# Designing a nanobody against a Winogradskyella phosphopantetheinyl transferase

The target is phosphopantetheinyl transferase (holo-ACP synthase) from Winogradskyella.

Target sequence: MVGNDIVDIAKAKKDSNWQRPRFLDKLFTGKEQEFIKNSEDKTITVWQLWSMKEAAYKLYVQKHPSRFYAPKQFECVAHASIWKVNYKEFSCYLSIKKTTDYIVSEARLIPHKMTSELVVFKDENLKSQSQVLRDKLSERISKIESISTNSIEFQKSEFDIPIMKFDSKRMNVSLTHHGRFGAFAF

Starting nanobody, numbered sequentially along the chain: QVQLVESGGGLVQAGGSLKVSCAASGRTVRELGTAWFRQAPGKEREFVSGIAWYGFTKYADSVKGRFTISRDNTKNTVSLQMDSLKPEDTAVYYCAARLGWSLLKFSEDEFKYWGQGTQVTVSS

Co-folded model of the target and the binder:
């Protein structure tokens, strides 16, 4: 089980006014807002924390199939150089990669190194990006499992949770894209 | 099971105004991310405007300052007020909805539920 999320930094800066009144209060806890306030780059920190919440939610709904909206309750916590997200009794570990161009957050139930594979798109052609991600994920699974890509089936559940099916197996996967960047994990 | 029905399309002269509405059923619009997309003849479908569950709004550059998205939780509708209309705004306008809670991502493949569309024609 895995959740991930990617943020195109340039696109997030263009498309969002996180500084408008009540934005932080609706989405972030007091502790998270204090962390943002004390950070060197507040905009990057806002979108890092947000991507962590989205990644954690995607992992959570794989474990507990549902759809709901509770971003403030998915609290990001830094502890001994390890990032976690907590939601009620649920807890998960975050691996985060930041560059000048993008942020990737990956959530798993255990401590881990980033396994999300980056994809860079030539342009923002929205129709092809999702299919390119699915095709590259299928190729990666094909190599690992030593099976034909034609025997791999991509499906989404009634809660829109992606699953790869092959050889009577069901594999939880996570795919994400924003602007010129995408990522997938399994 | 979300169904979306657009209404309010029609013919309007350039510089005029029009309001399109999207009625949702099966779930409340409060629980959905909702967006408007449009497709002109011979062109790709493109994002126009979106509204996230908590009320965060986004606009395409081509419509910013002219279009206003709003949500009515009582009527279970999302509306797009279109002012200062131009001939290049002529398109079929589609309402779309999703179950996720993304703030930044209004790409077409984020949206699972789609209406059938309503025609907007802006004459010169």

All structures and outcomes here were computed by structure prediction, and none was measured in an assay.

## Trial 1: L103F and E108L

In the binder's CDR3, L103 rested against the target's F23, L27, W47 and W50, while E108 only grazed the target's K127. L103F and E108L, applied together, yielded a looser predicted binder than the starting design, which remained the running best.

F103 met the same hydrophobic residues, and L108 brushed the target's L126 and K127, but binder L104 lost contact with target A12. The larger ring may have displaced the loop, though either change could have been responsible.

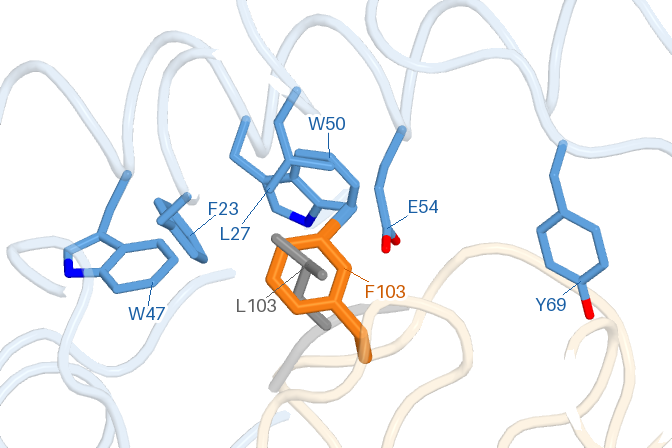
L103F beside target F23, L27, W47 and W50, with the old side chain gray, the new one orange and the target's residues blue. Only one of the repeated predictions is pictured each time, with dashes for its possible hydrogen bonds; the discussion ignores those that don't recur across predictions.

## Trial 2: G100Y and L103R

G100, also in CDR3, had only a faint contact with the target's R67, and L103 sat in its hydrophobic patch. The outcome of G100Y with L103R was a large predicted loss of binding.

The complex could no longer be modelled reliably. Putting a charge among nonpolar side chains is usually costly, but replacing glycine could also have strained the loop.

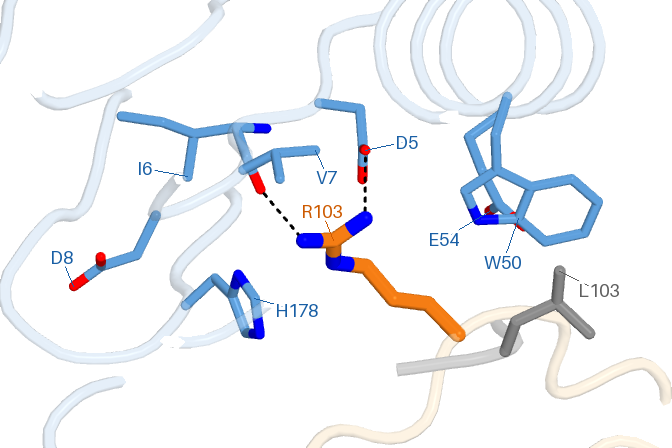
L103R with target D5, D8, W50, E54 and H178.

## Trial 3: L104P

CDR3 residue L104 lay against the target's A12, W47 and H178. Taken alone, the L104P variant was predicted to bind far less tightly than the running best.

No dependable binding arrangement emerged. Proline has less reach than leucine, lacks a backbone NH and restricts the chain, so it probably disturbed both the packing and the loop's shape.

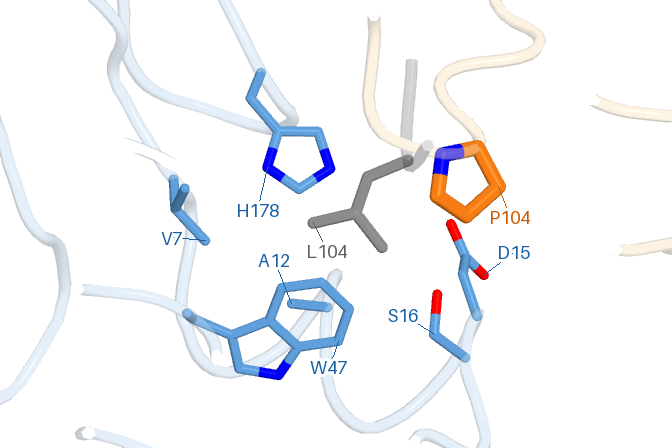
L104P with target V7, A12, W47 and H178.

## Trial 4: F56Y and L103N

F56, in CDR2, touched the target's S16 and F23, the latter also a partner of binder L103. Predicted binding, given F56Y and L103N, dropped sharply.

The binder's position on the target was again uncertain. I suspect the small, polar asparagine was a poor substitute in the hydrophobic patch, although the new hydroxyl at 56 was never tested separately.

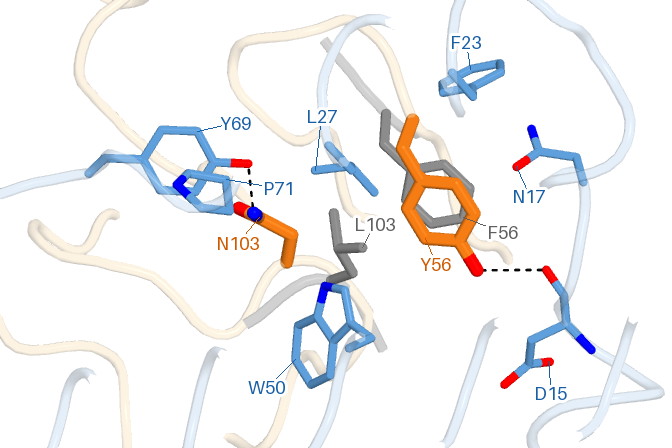
L103N and F56Y with target F23, L27, W50 and Y69.

## Trial 5: K105R

K105, in CDR3, formed a salt bridge with the target's D5, hydrogen-bonded to T176 and the backbone of I6, and leaned on H178. If I had to sum up the prediction for K105R in a word, it'd be worse.

R105 bridged to both D5 and E54 of the target and still touched H178, but traded the original hydrogen bonds for one to the H177 backbone. Binder D109 also stopped packing against target S130. Lysine's compact tip probably fitted this polar site better than the broad guanidinium group.

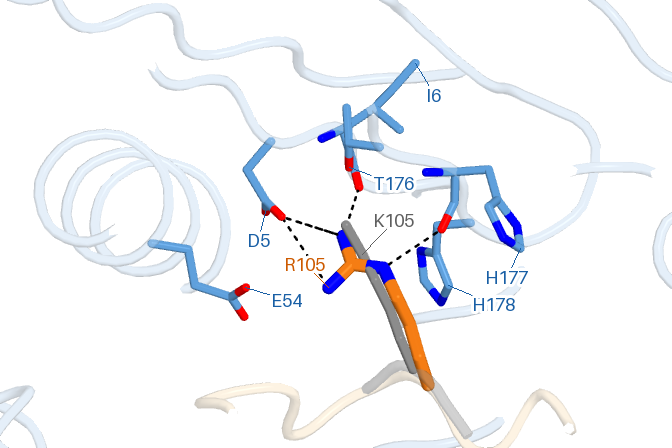
K105R with target D5, I6, E54, T176, H177 and H178.

## Trial 6: W53M and K58R

In CDR2, W53 touched the target's Y69, and K58 formed a salt bridge with the target's D15 while lying near the like charge of K11. W53M and K58R, applied to this binder, yielded a tighter predicted binder. Both were carried into the new running best.

M53 and R58 kept their predecessors' partners, and binder F56 lost contact with target S16. These contacts don't explain the gain, and neither change can be credited alone.

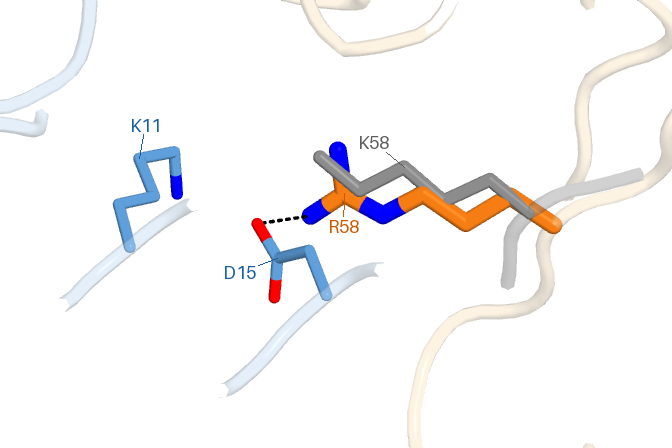
K58R with target K11 and D15.

## Trial 7: D109N

D109, in CDR3, nestled against the target's S130 and hydrogen-bonded to its backbone and side chain, as well as to H177. The outcome of D109N was a large loss of predicted binding.

N109 merely skimmed the target's K127, Q129, S130 and H177. Asparagine is nearly the same size as aspartate, so the hydrogen bonds probably depended on a charged carboxylate, with both oxygens able to act as acceptors.

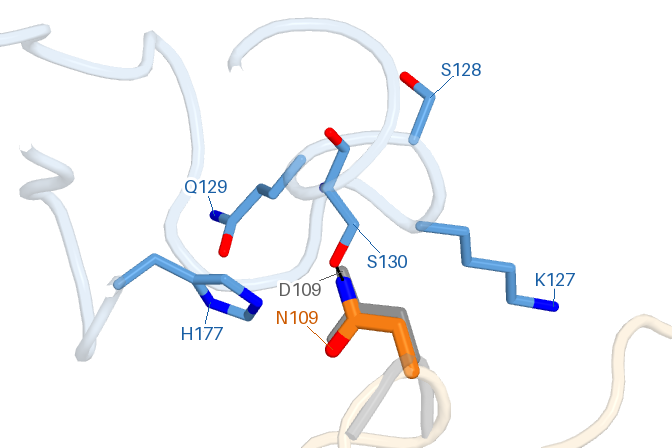
D109N with target K127, Q129, S130 and H177.

## Trial 8: D109G

This change removed the side chain that linked binder D109 to target S130 and H177. On its own, the D109G variant was expected to bind less tightly than the running best.

G109 had no lasting contact with the target, and binder framework residue R45 lost its backbone hydrogen bond to target K127. The missing carboxylate was again the likely cause, though the contacts don't show why glycine cost less than asparagine.

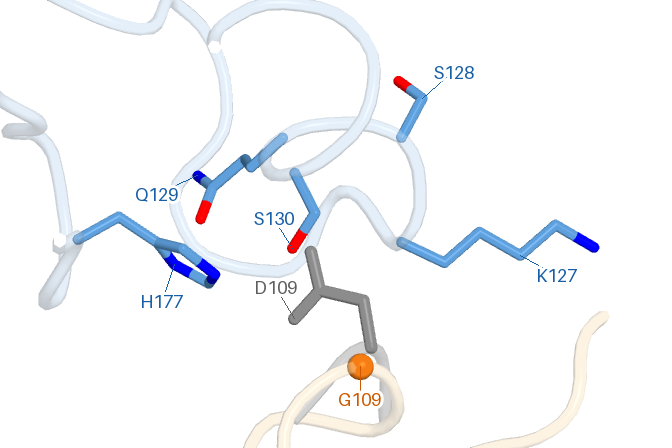
D109G with target K127, S130 and H177.

## Trial 9: D109T

Here a branched side chain with a hydroxyl replaced the aspartate facing the target's S130 and H177. Modelled binding, given D109T, dropped.

T109 only grazed S130. The binder's E110 lost its hydrogen bond to target H177, while its framework E44 gained contact with target K127. A neutral hydroxyl apparently could not stand in for the carboxylate either.

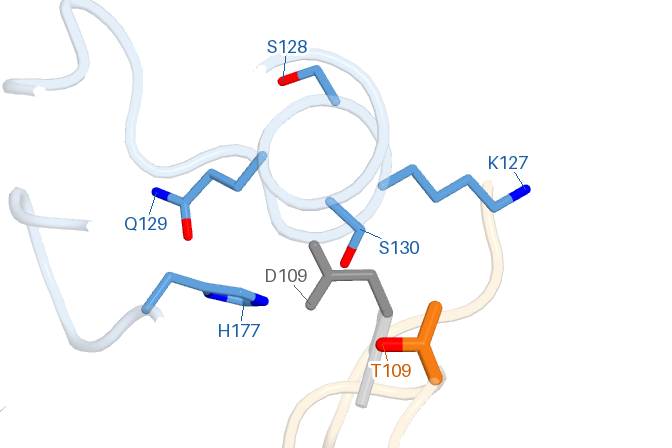
D109T with target K127, S130 and H177.

## Trial 10: E110Y

E110, the next CDR3 residue, hydrogen-bonded to the target's H177. In a word, the prediction for E110Y was better, and the change joined the running best.

Y110 lay against H177 and hydrogen-bonded to its backbone. Binder K105 lost its hydrogen bond to target T176, but the ring's added contact with the histidine probably outweighed that.

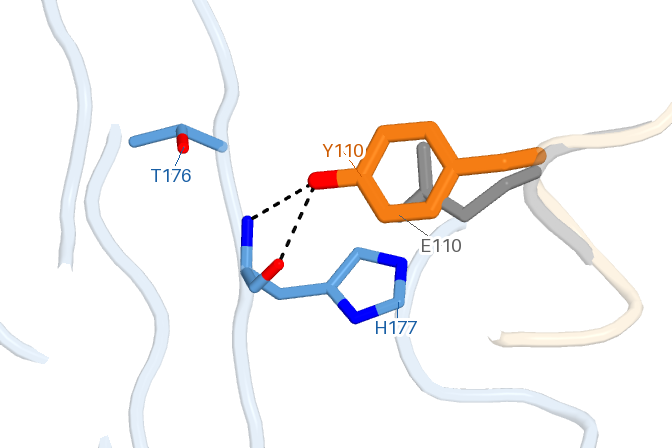
E110Y with target T176 and H177.

## Trial 11: F56L and S107F

In the running best, CDR2 residue F56 covered the target's R20, F23, K26 and L27, while CDR3 residue S107 hardly reached the target's H177. F56L and S107F together yielded a looser predicted binder.

L56 shifted to the target's S16 and N17, and binder G55 gained a backbone hydrogen bond to target R20. F107 spread across the target's N125, L126, K127 and H177. Leaving the hydrophobic F23 and L27 may have cost more than those additions returned, though F107 could itself have been unfavorable.

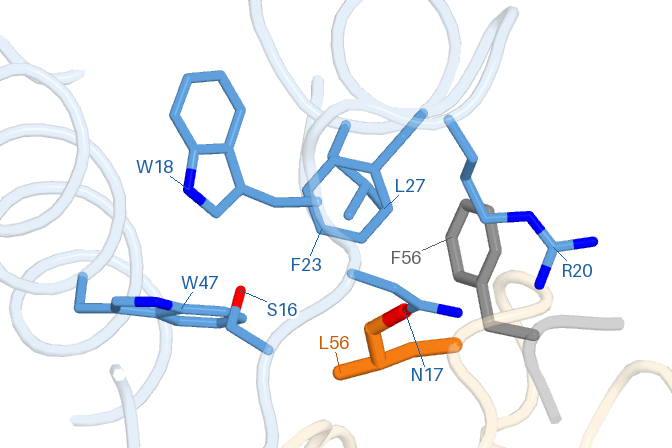
F56L with target S16, N17, R20, F23 and L27.

## Trial 12: W101M and Y110F

CDR3 residue W101 was surrounded by the target's W50, K53, E54, Y57, Y69, A70, P71 and F74, and hydrogen-bonded to the F68 backbone. Binder Y110 held target H177. The outcome of W101M with Y110F was a predicted loss of binding.

M101 found no stable partner, and F110 stayed against H177 without the hydrogen bond. Binder Y54 and F56 lost links to target K26 and L27, respectively, and binder R27 approached the like-charged target R67. New links from binder K105 to target T176 and from binder E108 to target K127 did not compensate. Emptying the tryptophan's pocket seems the likelier cause, but the changes were not separated.

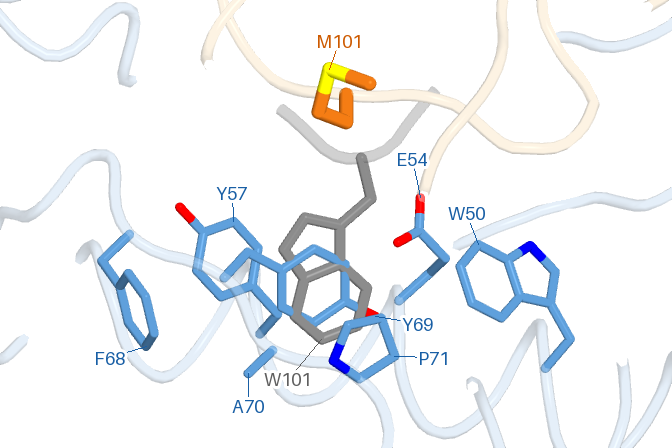
W101M with target W50, Y57, F68, Y69 and P71.

## Trial 13: Y54L and Y110R

CDR2 residue Y54 touched the target's K26, L27 and P71, with a backbone hydrogen bond to K26, while binder Y110 sat against target H177. The variant with Y54L and Y110R was predicted to bind less tightly than the running best.

L54 kept the K26 and L27 interactions but exchanged P71 for Y69. R110 retained its contacts and added a hydrogen bond to the H177 side chain. Binder K105 regained target T176 but lost contact with H177. With so much preserved, the contacts offer no clear explanation, though either aromatic ring may have fitted better than its replacement.

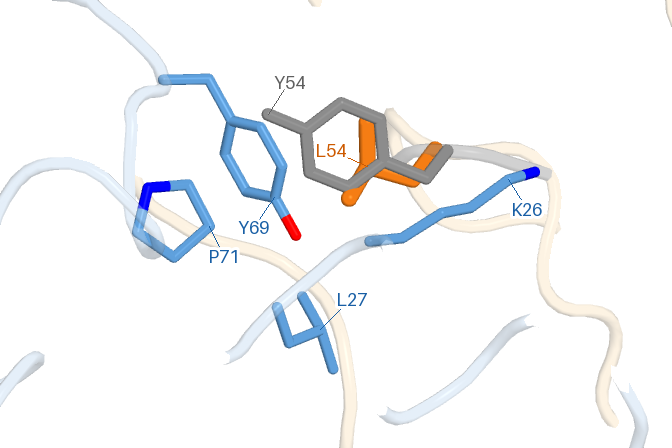
Y54L with target K26, L27, Y69 and P71.

## Trial 14: D109I and Y110T

Binder D109 and Y110 together gripped the target's S130 and H177. Predicted binding, given D109I and Y110T, fell steeply.

The modelling gave no trustworthy placement for the binder. Isoleucine cannot make the carboxylate's hydrogen bonds and threonine lacks tyrosine's reach, so this edge of the interface may have lost both supports at once.

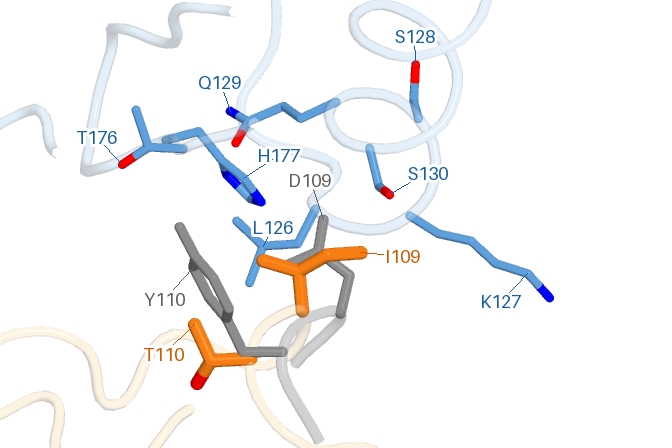
D109I and Y110T with target S130, T176 and H177.

## Trial 15: W101D

W101 filled the largely aromatic target pocket that includes W50, Y57, Y69 and F74. If I had to sum up the computed effect of W101D in a word, it'd be worse.

D101 touched only the target's W50 and E54, and its negative charge lay near those of D5 and E54. Binder R27 moved against the like-charged target R67, and binder Y54 stopped packing against target K26. As with methionine, losing the large ring probably mattered, here with charge repulsion added.

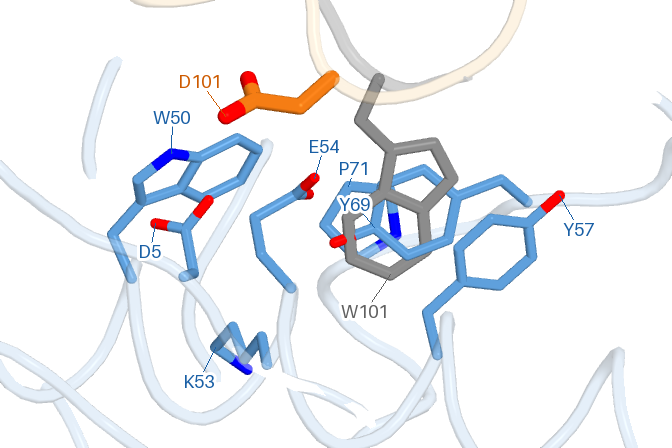
W101D with target D5, W50, E54, Y57 and Y69.

## Trial 16: M53V

In the running best, CDR2 residue M53 reached the target's W50, Y69 and P71. M53V, applied to this binder, yielded a design predicted to be about equivalent, and methionine was retained.

V53 touched only Y69. That target residue was a partner for tryptophan, methionine and valine alike, which suggests that the longer reach to W50 and P71 added little.

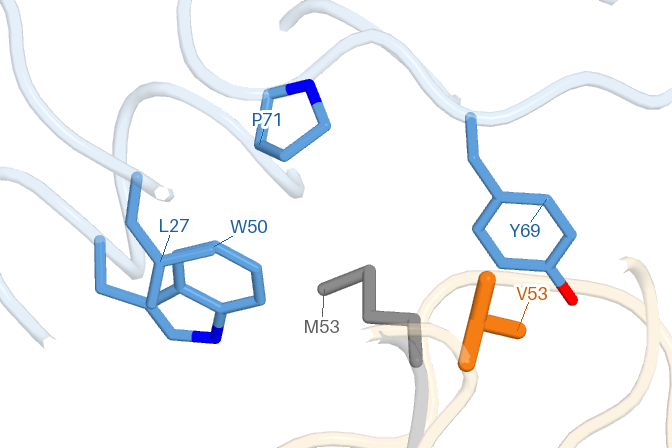
M53V with target W50, Y69 and P71.

## Trial 17: K112R

K112, near the end of CDR3, made only glancing contact with the target's D160. The outcome of K112R was a predicted gain in binding, and the change was kept.

R112 formed a salt bridge with D160 and hydrogen-bonded to the backbone of target S157. Binder E108 gained contact with target K127, while binder Y54 lost its backbone hydrogen bond to target K26. Arginine's longer, forked side chain probably spanned partners that lysine could not engage well.

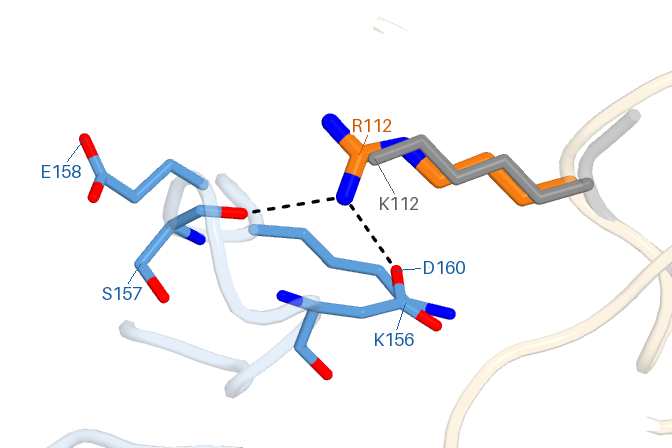
K112R with target S157 and D160.

## The overall best design

The best design carried W53M, K58R, E110Y and K112R. It was predicted to bind far better than the starting nanobody, with a confidently modelled interface.

Final sequence: QVQLVESGGGLVQAGGSLKVSCAASGRTVRELGTAWFRQAPGKEREFVSGIAMYGFTRYADSVKGRFTISRDNTKNTVSLQMDSLKPEDTAVYYCAARLGWSLLKFSEDYFRYWGQGTQVTVSS

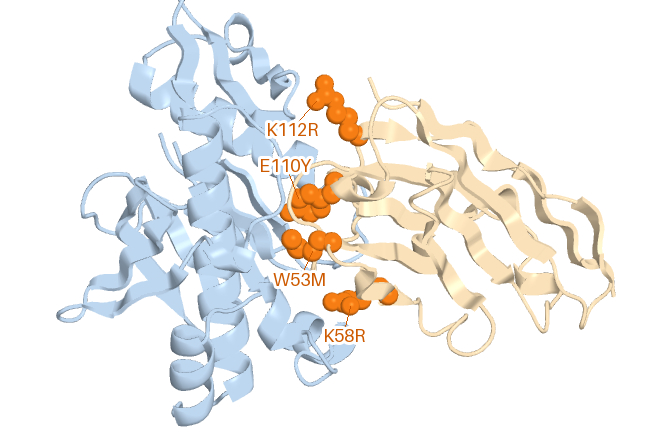
The final complex, with the target pale blue, the binder pale orange and the side chains that differ from the start shown as orange spheres.

## What this target wants from a binder

The predictions favor a hydrophobic CDR3 core: tryptophan at 101 in the target's aromatic pocket, leucine at 103 against target F23, L27, W47 and W50, and leucine at 104 near target A12 and H178. Binder Y54 and F56 extend that surface, although the evidence for 54, 56 and 103 came only from paired changes. Position 53 accepted either methionine or valine.

Around that core, the predictions favor specific polar partners: lysine at 105 for target D5, aspartate at 109 for target S130 and H177, tyrosine at 110 against H177, and arginine at 112 for target D160 and S157. Arginine at 58, facing target D15, helped or was at least tolerated alongside M53.

They argue against an acid at 101, proline at 104, neutral replacements at 109 and, less certainly, polar or charged residues at 103. Even conservative swaps need to suit their site: lysine to arginine improved predicted binding at 112 but weakened it at 105, where lysine already had a close-fitting set of partners.